# Fitting a helical minibinder to a multiubiquitin domain-containing protein

Charged and polar side chains are content in water, and a binder that covers them must replace the interactions it takes away. That was the problem posed by this site on a multiubiquitin domain-containing protein from Pseudomonadota, where aspartates and histidines shared the surface with a few hydrophobic residues. All structures and outcomes described here were computed rather than measured.

Target sequence: MMSEHAKHQTRIHIDQKAYESPNPTTGADFYDLAHLHGNHVLYREVSGDHEDELVRIDAAEIHLKEDEHFYTGKPPEWYHVVTINTDDFVVDHESMTFAEIVNLAFPQPPTGLDPKFTISFEHAESKPHHGDLPENGAITIKKNGTIIDVAHSNRS

Starting binder, 64 residues: MDYYEYLSNKLDKTIAKLENLIKEIEGSGEMSEIEAEYLIYLLGKIIGILILMYREEERQRRQQ

Modelled complex:
């Protein structure tokens, strides 16, 4: 049991502080490990003249090497974060449709006959800044801080 | 998975992260500024999930 845990842990460094991380990990778990939230992002240091790699908070899988170094920095200009059902997602555009939001919240549709989705939002860049999003609608999100709640039900 | 169960799973995971943070703070004997900000973030997330669970319970009651 403990040896399996040790096999799955990899030592890495964030802002010159050592951490033990599951490997592979997710973007969300890696950001939680660093206790990082808000408008800063993690970059993986890459050797040579290459640009450092942005670590996305919504990355599905991150593979780590022993003693890799990461640091916090400002996100690139294209980087938008929207919070959907309390999870953060990265998009490279500002206009989000009902269908796109549902697909981010529930990439595998809930089972059942005729699922129904409802969407509410807060802190949108577009007006109204809060409200309910109709099925044929869209909102413009902020760079960070737009909050979206997606609920569903089955009619069967 | 139904929506309430989905929210309950999120709540459990977030509470587990809060418990881990508390253990880290107890182990070090002090709370850094970063840990304080993360604590507030986790509490806010927990409250957000609880609000969504409350709304789902009300929605289910009204559809009876």
């Amino acid at each position: 049991m403990m040896s399996e845990h040790a096999k799955h842990q990899t030592r890495i460094h964030i802002d010159q502080k050592a951490y033990e991380s599951p490997n592979p990990t997710t973007g969300a778990d890696f950001y939680d490990l660093a206790h990082l939230h808000g408008n800063h992002v993690l970059y993986r240091e890459v050797s040579g003249d290459h640009e450092d790699e942005l670590v996305r908070i919504d990355a599905a899988e991150i593979h780590l090497k022993e003693d890799e170094h990461f640091y916090t920095g400002k996100p690139p200009e294209w980087y938008h974060v929207v919070t959907i059902n309390t999870d953060d997602f990265v998009v490279d555009h500002e206009s989000m449709t009902f269908a796109e939001i549902v697909n981010l919240a529930f990439p595998q549709p809930p089972t059942g006959l005729d699922p129904k989705f409802t969407i509410s939002f807060e802190h949108a860049e577009s007006k109204p800044h809060h409200g309910d999003l109709p099925e044929n609608g869209a909102i413009t999100i902020k760079k960070n801080g737009t909050i979206i709640d997606v609920a569903h039900s089955n009619r069967s | 998975m139904d929506y309430y169960e989905y929210l309950s799973n999120k709540l459990d995971k977030t509470i587990a992260k809060l418990e881990n943070l508390i253990k880290e703070i107890e182990g070090s004997g002090e709370m850094s500024e970063i840990e304080a900000e993360y604590l507030i973030y986790l509490l806010g997330k927990i409250i957000g999930i609880l609000i969504l669970m409350y709304r789902e319970e009300e929605r289910q009651r009204r559809q009876q």

The binder laid two helices across the site. At one end, its Lys17 and Tyr38 met the target's Asp32, with His35 and His37 of a target loop nearby. In the middle, its Lys10 and Lys45 formed salt bridges with the target's Asp87. At the far end, its Leu52 and Arg55 met Asp149 on a target strand. Each round began from the current lead, initially this design.

## Round 1: E37Q/L52D

The binder was altered by E37Q/L52D, and its predicted grip loosened drastically, leaving no reliable bound structure. Binder Glu37 had hydrogen-bonded to target His37 through its backbone, which glutamine could also do. The likelier culprit was binder Asp52, which put a negative charge where leucine had rested against the target's Asp149. Both replacements were dropped.

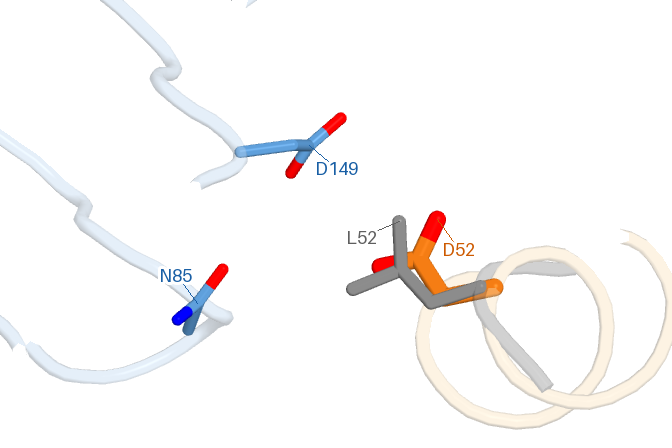
L52D overlaid on the earlier pose near target Asn85 and Asp149, with the old side chain gray, the new one orange and target residues blue. In every panel, a dashed line is a polar contact in that particular model; the discussion ignores those that don't recur across predictions.

## Round 2: L52R/R55N

With L52R/R55N applied, binding was expected to weaken sharply, and again no dependable pose emerged. Moving the binder's arginine one helical turn might seem harmless beside the target's Asp149. However, it removed both the leucine packing and the established Arg55 salt bridge, and either loss could have mattered. The lead stood.

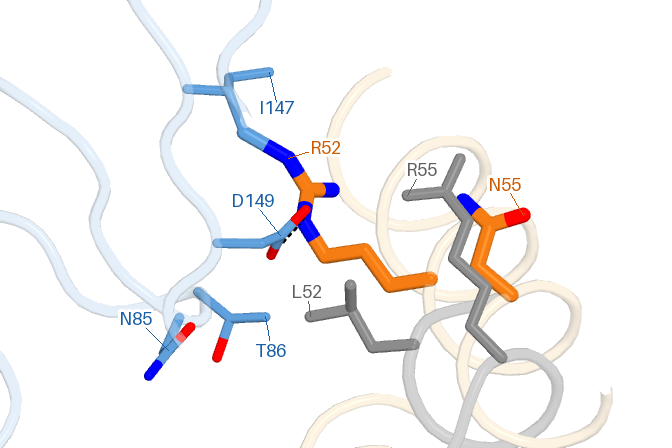
L52R/R55N beside target Asn85, Thr86, Ile147 and Asp149.

## Round 3: Y38F

The Y38F variant's predicted engagement with the target intensified, and it became the current lead. Without its hydroxyl, the binder's ring lost a hydrogen bond to target Asp32 but still lay against Asp32 and His35, and now reached His37. The pose shifted, giving new hydrogen bonds from binder Tyr6 and Lys10 to target Asp87 and Thr86, while binder Tyr3 left target Val150 and Ala151. The hydroxyl may have held the binder in a less favorable position.

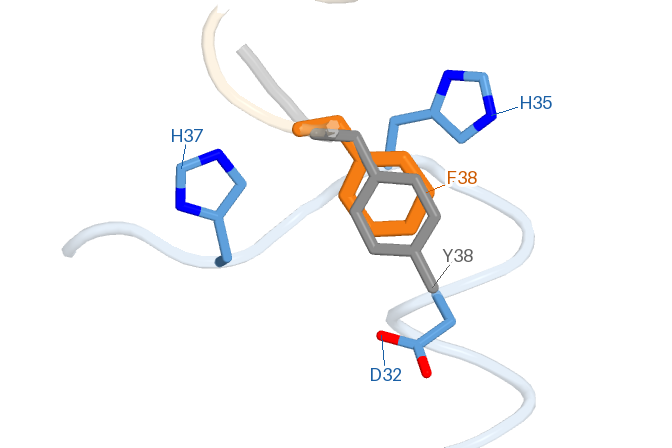
Y38F with target Asp32, His35 and His37.

## Round 4: E24Q/F38Y

Once E24Q/F38Y was introduced, the current lead remained by far the better predicted binder and was kept. Binder residue 24 only grazed target His35, whether glutamate or glutamine. The restored tyrosine packed against the same residues as phenylalanine, but the pose shifted and the hydrogen bonds gained in round 3 disappeared. This again implicated the hydroxyl, although Gln24 may have contributed.

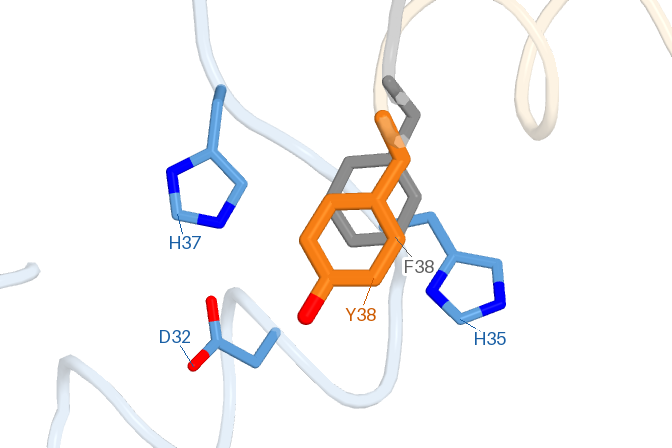
F38Y against target Asp32, His35 and His37.

## Round 5: Y41S/G48Q

The Y41S/G48Q variant's computed affinity was much lower than the current lead's, so it was discarded. Binder Gln48 packed against target Thr86, which glycine had scarcely reached, and hydrogen-bonded to Asp149. Binder Ser41 still touched target His37, but offered far less surface than an aromatic ring. The pose also moved, undoing the hydrogen bonds from round 3, which may have outweighed the new contacts.

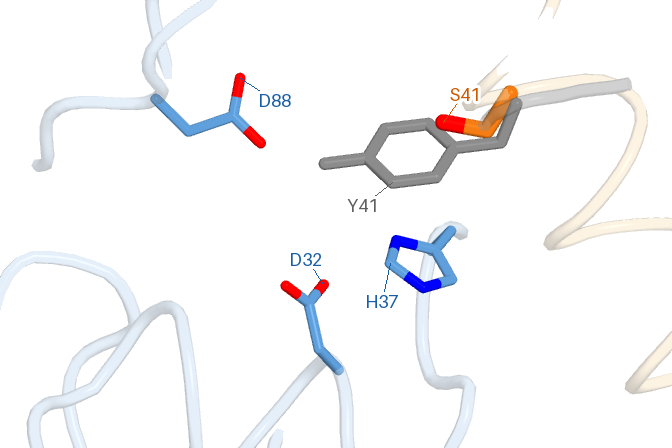
Y41S near target Asp32, His37 and Asp88.

## Round 6: E24H/R55I

The replacements E24H/R55I loosened the modelled grip and were not kept. Binder His24 lost what had been only a marginal contact with target His35. The larger cost probably came from binder Arg55, which had paired with target Asp149 and lain against Ala151. Isoleucine could not form that salt bridge and only brushed Ala151.

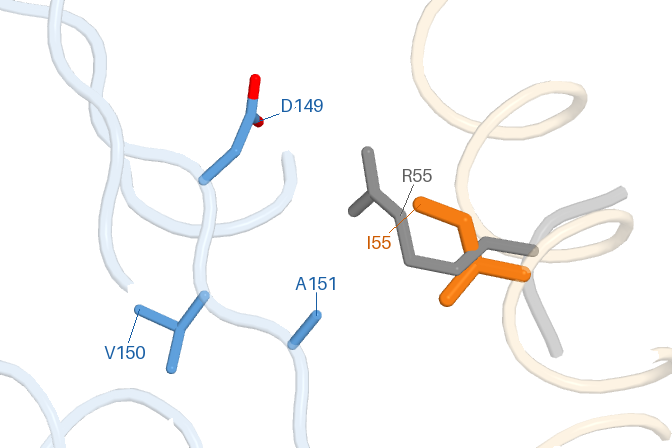
R55I beside target Asp149, Val150 and Ala151.

## Round 7: L21F

When L21F was applied, predicted binding persisted essentially unchanged, and the lead kept its leucine. The larger ring turned a glancing contact with target His35 into real packing. Elsewhere, binder Lys10 and Arg55 stopped packing against target Thr86 and Ala151, perhaps cancelling the benefit.

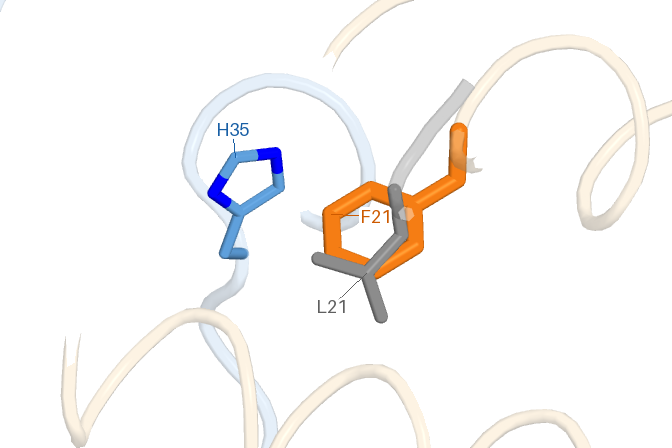
L21F next to target His35.

## Round 8: K45Q/R55A

The K45Q/R55A variant's engagement likely faded, and it was set aside. Binder Lys45 had only skimmed the target in the current lead, whereas glutamine hydrogen-bonded to the backbone of target Thr86. Binder Ala55, however, made no lasting contact. As in round 6, the decline accompanied loss of the salt bridge to target Asp149.

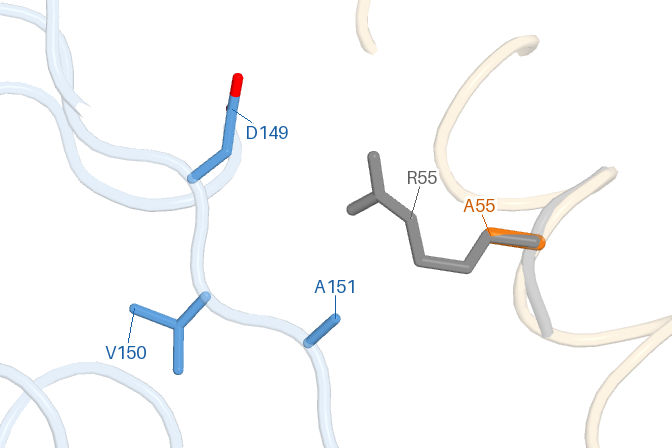
R55A opposite target Asp149, Val150 and Ala151.

## Round 9: L21A/Y41R

Against L21A/Y41R, the current lead held its place as much the stronger predicted binder, and the variant found no convincing pose. Binder Leu21 had hardly touched target His35, though it may have supported the binder's own fold. Binder Tyr41 had packed against target His37. Taken with round 5, this suggested a need for its ring, although it was never replaced alone.

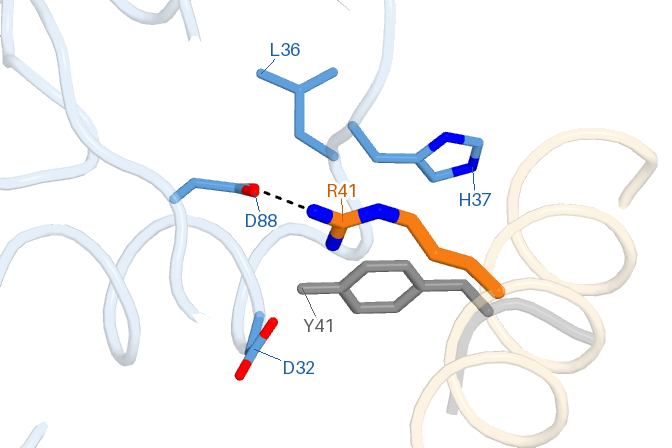
Y41R near target Asp32, Leu36, His37 and Asp88.

## Round 10: F38R

The F38R variant's affinity appeared far lower in the prediction, with no trustworthy complex, and phenylalanine stayed. An arginine near the target's Asp32 looked reasonable on charge alone. But the binder's ring had also covered target His35 and His37, and a flexible, strongly hydrated side chain was probably a poor substitute there.

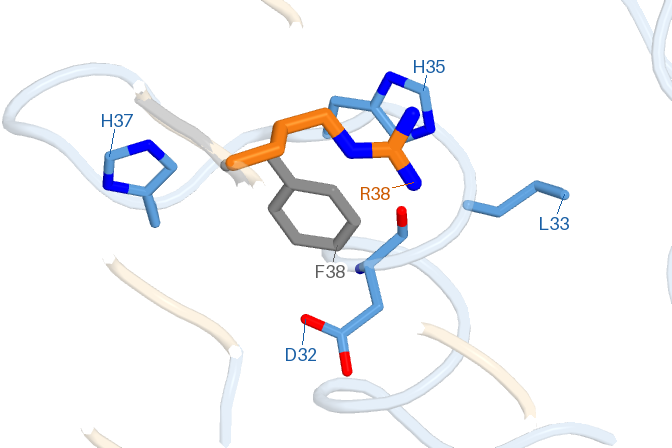
F38R overlaid on the earlier pose, with target Asp32, Leu33, His35 and His37.

## Round 11: Y3M/G48W

Altering the binder by Y3M/G48W tightened its predicted grip, making this the current lead. Binder Met3 packed against target Phe106 as tyrosine had. Where glycine had offered no side chain, binder Trp48 lay against target Ile147 and Asp149 and hydrogen-bonded to the Asn85 backbone. The pose adjusted, bringing binder Leu52 against target Asp149 and letting binder Arg55 hydrogen-bond to target Ser120. Filling the space beside the glycine was the plausible explanation, though neither replacement was tested separately.

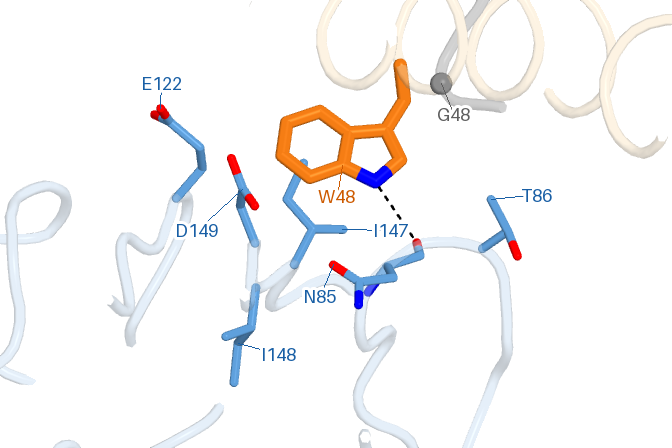
G48W among target Asn85, Thr86, Glu122, Ile147, Ile148 and Asp149.

## Round 12: I34Q

With I34Q in place, binding was expected to stay about level, and the lead did not change. Binder Ile34 had made only a fleeting contact with target His35, while glutamine hydrogen-bonded to the backbone of target Ala34 and His35. Such bonds may merely have replaced those made with water.

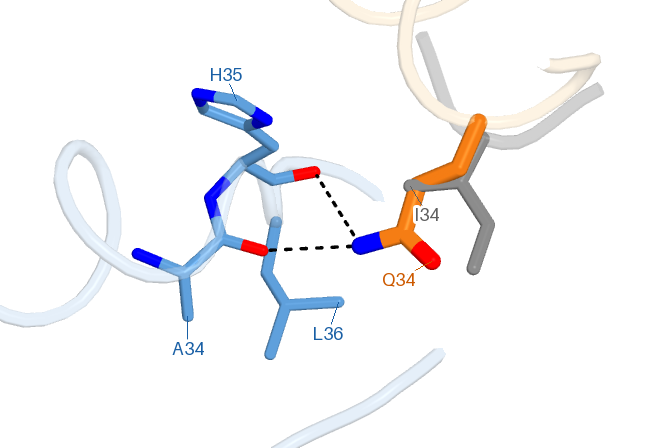
I34Q beside target Ala34, His35 and Leu36.

## Round 13: L7Y/E37H

The L7Y/E37H variant's engagement likely remained steady, and it was not adopted. Binder residue 7 stayed at the fringe, grazing target Asn85 instead of Thr86. The binder's new His37 kept the backbone hydrogen bond to the target's His37, as expected for a bond that needs no particular side chain. Binder Trp48 exchanged its hydrogen bond to target Asn85 for one to Asp149.

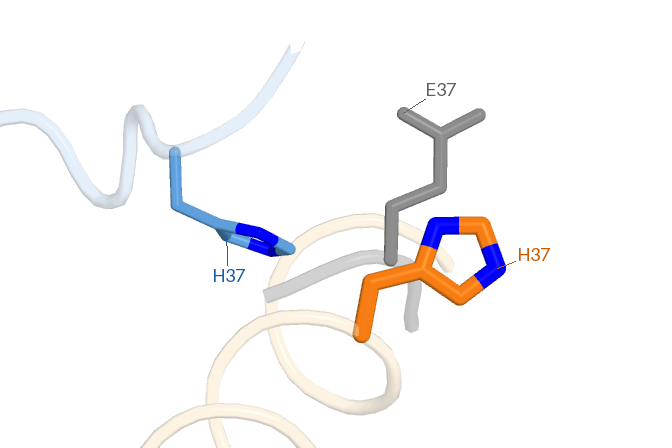
E37H facing the target's His37.

## Round 14: I34V/F38N

After I34V/F38N, the current lead remained far ahead as a predicted binder, and the variant had no credible pose. Shortening the peripheral binder Ile34 seemed a minor change. Asparagine, though, removed the ring that had covered target Asp32 and His35, and echoed the arginine result in round 10. Both replacements were abandoned.

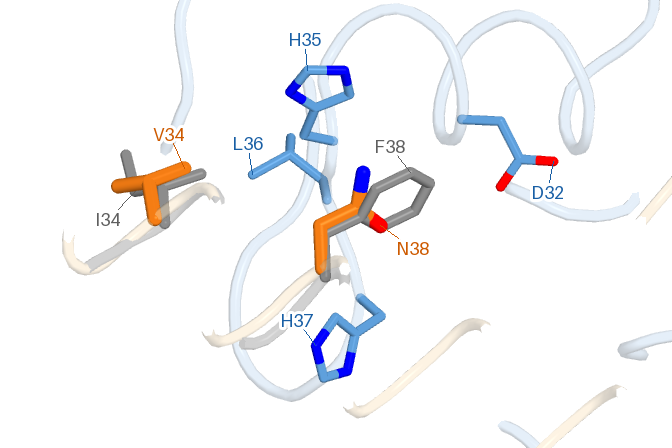
I34V/F38N overlaid on the earlier pose, near target Asp32, His35, Leu36 and His37.

## Round 15: K17P/E37V

The K17P/E37V variant's modelled affinity was far below the current lead's, and it was rejected. Binder Pro17 still touched target Asp32 but lost lysine's salt bridges to Asp29 and Asp32. Proline also lacks the amide hydrogen that a helix needs, so it may have distorted the first helix. Binder Val37 packed against target His37 but lost the backbone hydrogen bond, a further possible cost.

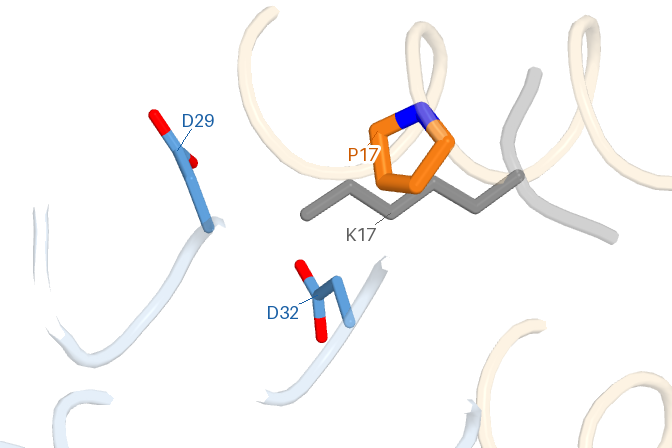
K17P opposite target Asp29 and Asp32.

## Round 16: I34Q/L52F

The binder received I34Q/L52F, and its predicted grip tightened, so both replacements were kept. Binder Gln34 repeated the backbone hydrogen bonds of round 12. Binder Phe52 retained leucine's contacts with target Asn85 and Asp149 and spread onto Thr86, Ile147 and Ile148, while neighboring binder Trp48 gave up its Asn85 hydrogen bond and Asp149 packing. Since I34Q alone had made little difference, the gain probably came from the ring's broader coverage.

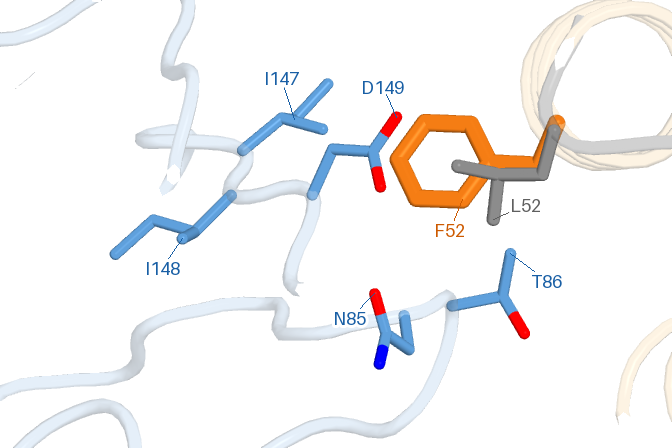
L52F against target Asn85, Thr86, Ile147, Ile148 and Asp149.

## The resulting design

The best design came from round 16 and carried Y3M/I34Q/Y38F/G48W/L52F. It had a confidently modelled interface and was predicted to bind far better than the starting design.

Final binder: MDMYEYLSNKLDKTIAKLENLIKEIEGSGEMSEQEAEFLIYLLGKIIWILIFMYREEERQRRQQ

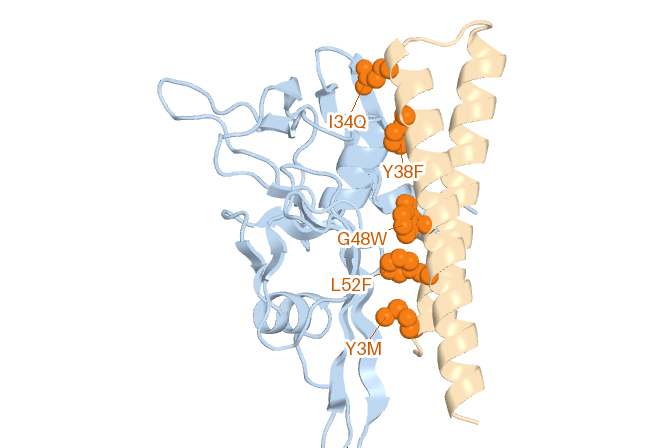
The whole final complex, with the target pale blue, the binder pale orange and side chains that differ from the start as orange spheres.

## What this target wants from a binder

The predictions favored aromatic rings along the binder's second helix, despite the site's polarity. Phenylalanine suited position 38, against target Asp32 and His35, better than tyrosine or arginine. Phe52 and Trp48 covered the region around target Ile147, and Tyr41 lay against target His37, although the evidence for those three came from paired replacements.

The favored designs also kept long, positive side chains facing the target's aspartates: binder Lys17 at Asp29 and Asp32, Lys10 at Asp87, and Arg55 at Asp149. Binder positions 7, 21 and 34 appeared more forgiving, and extra contacts at 21 or 34 brought no clear gain alone.

The predictions argued against polar or charged residues at binder positions 38 and 41, a charge at 52, loss of Arg55, and proline within the first helix. Broad ring packing, supported by salt bridges, seemed to serve this surface better than simply adding hydrogen bonds.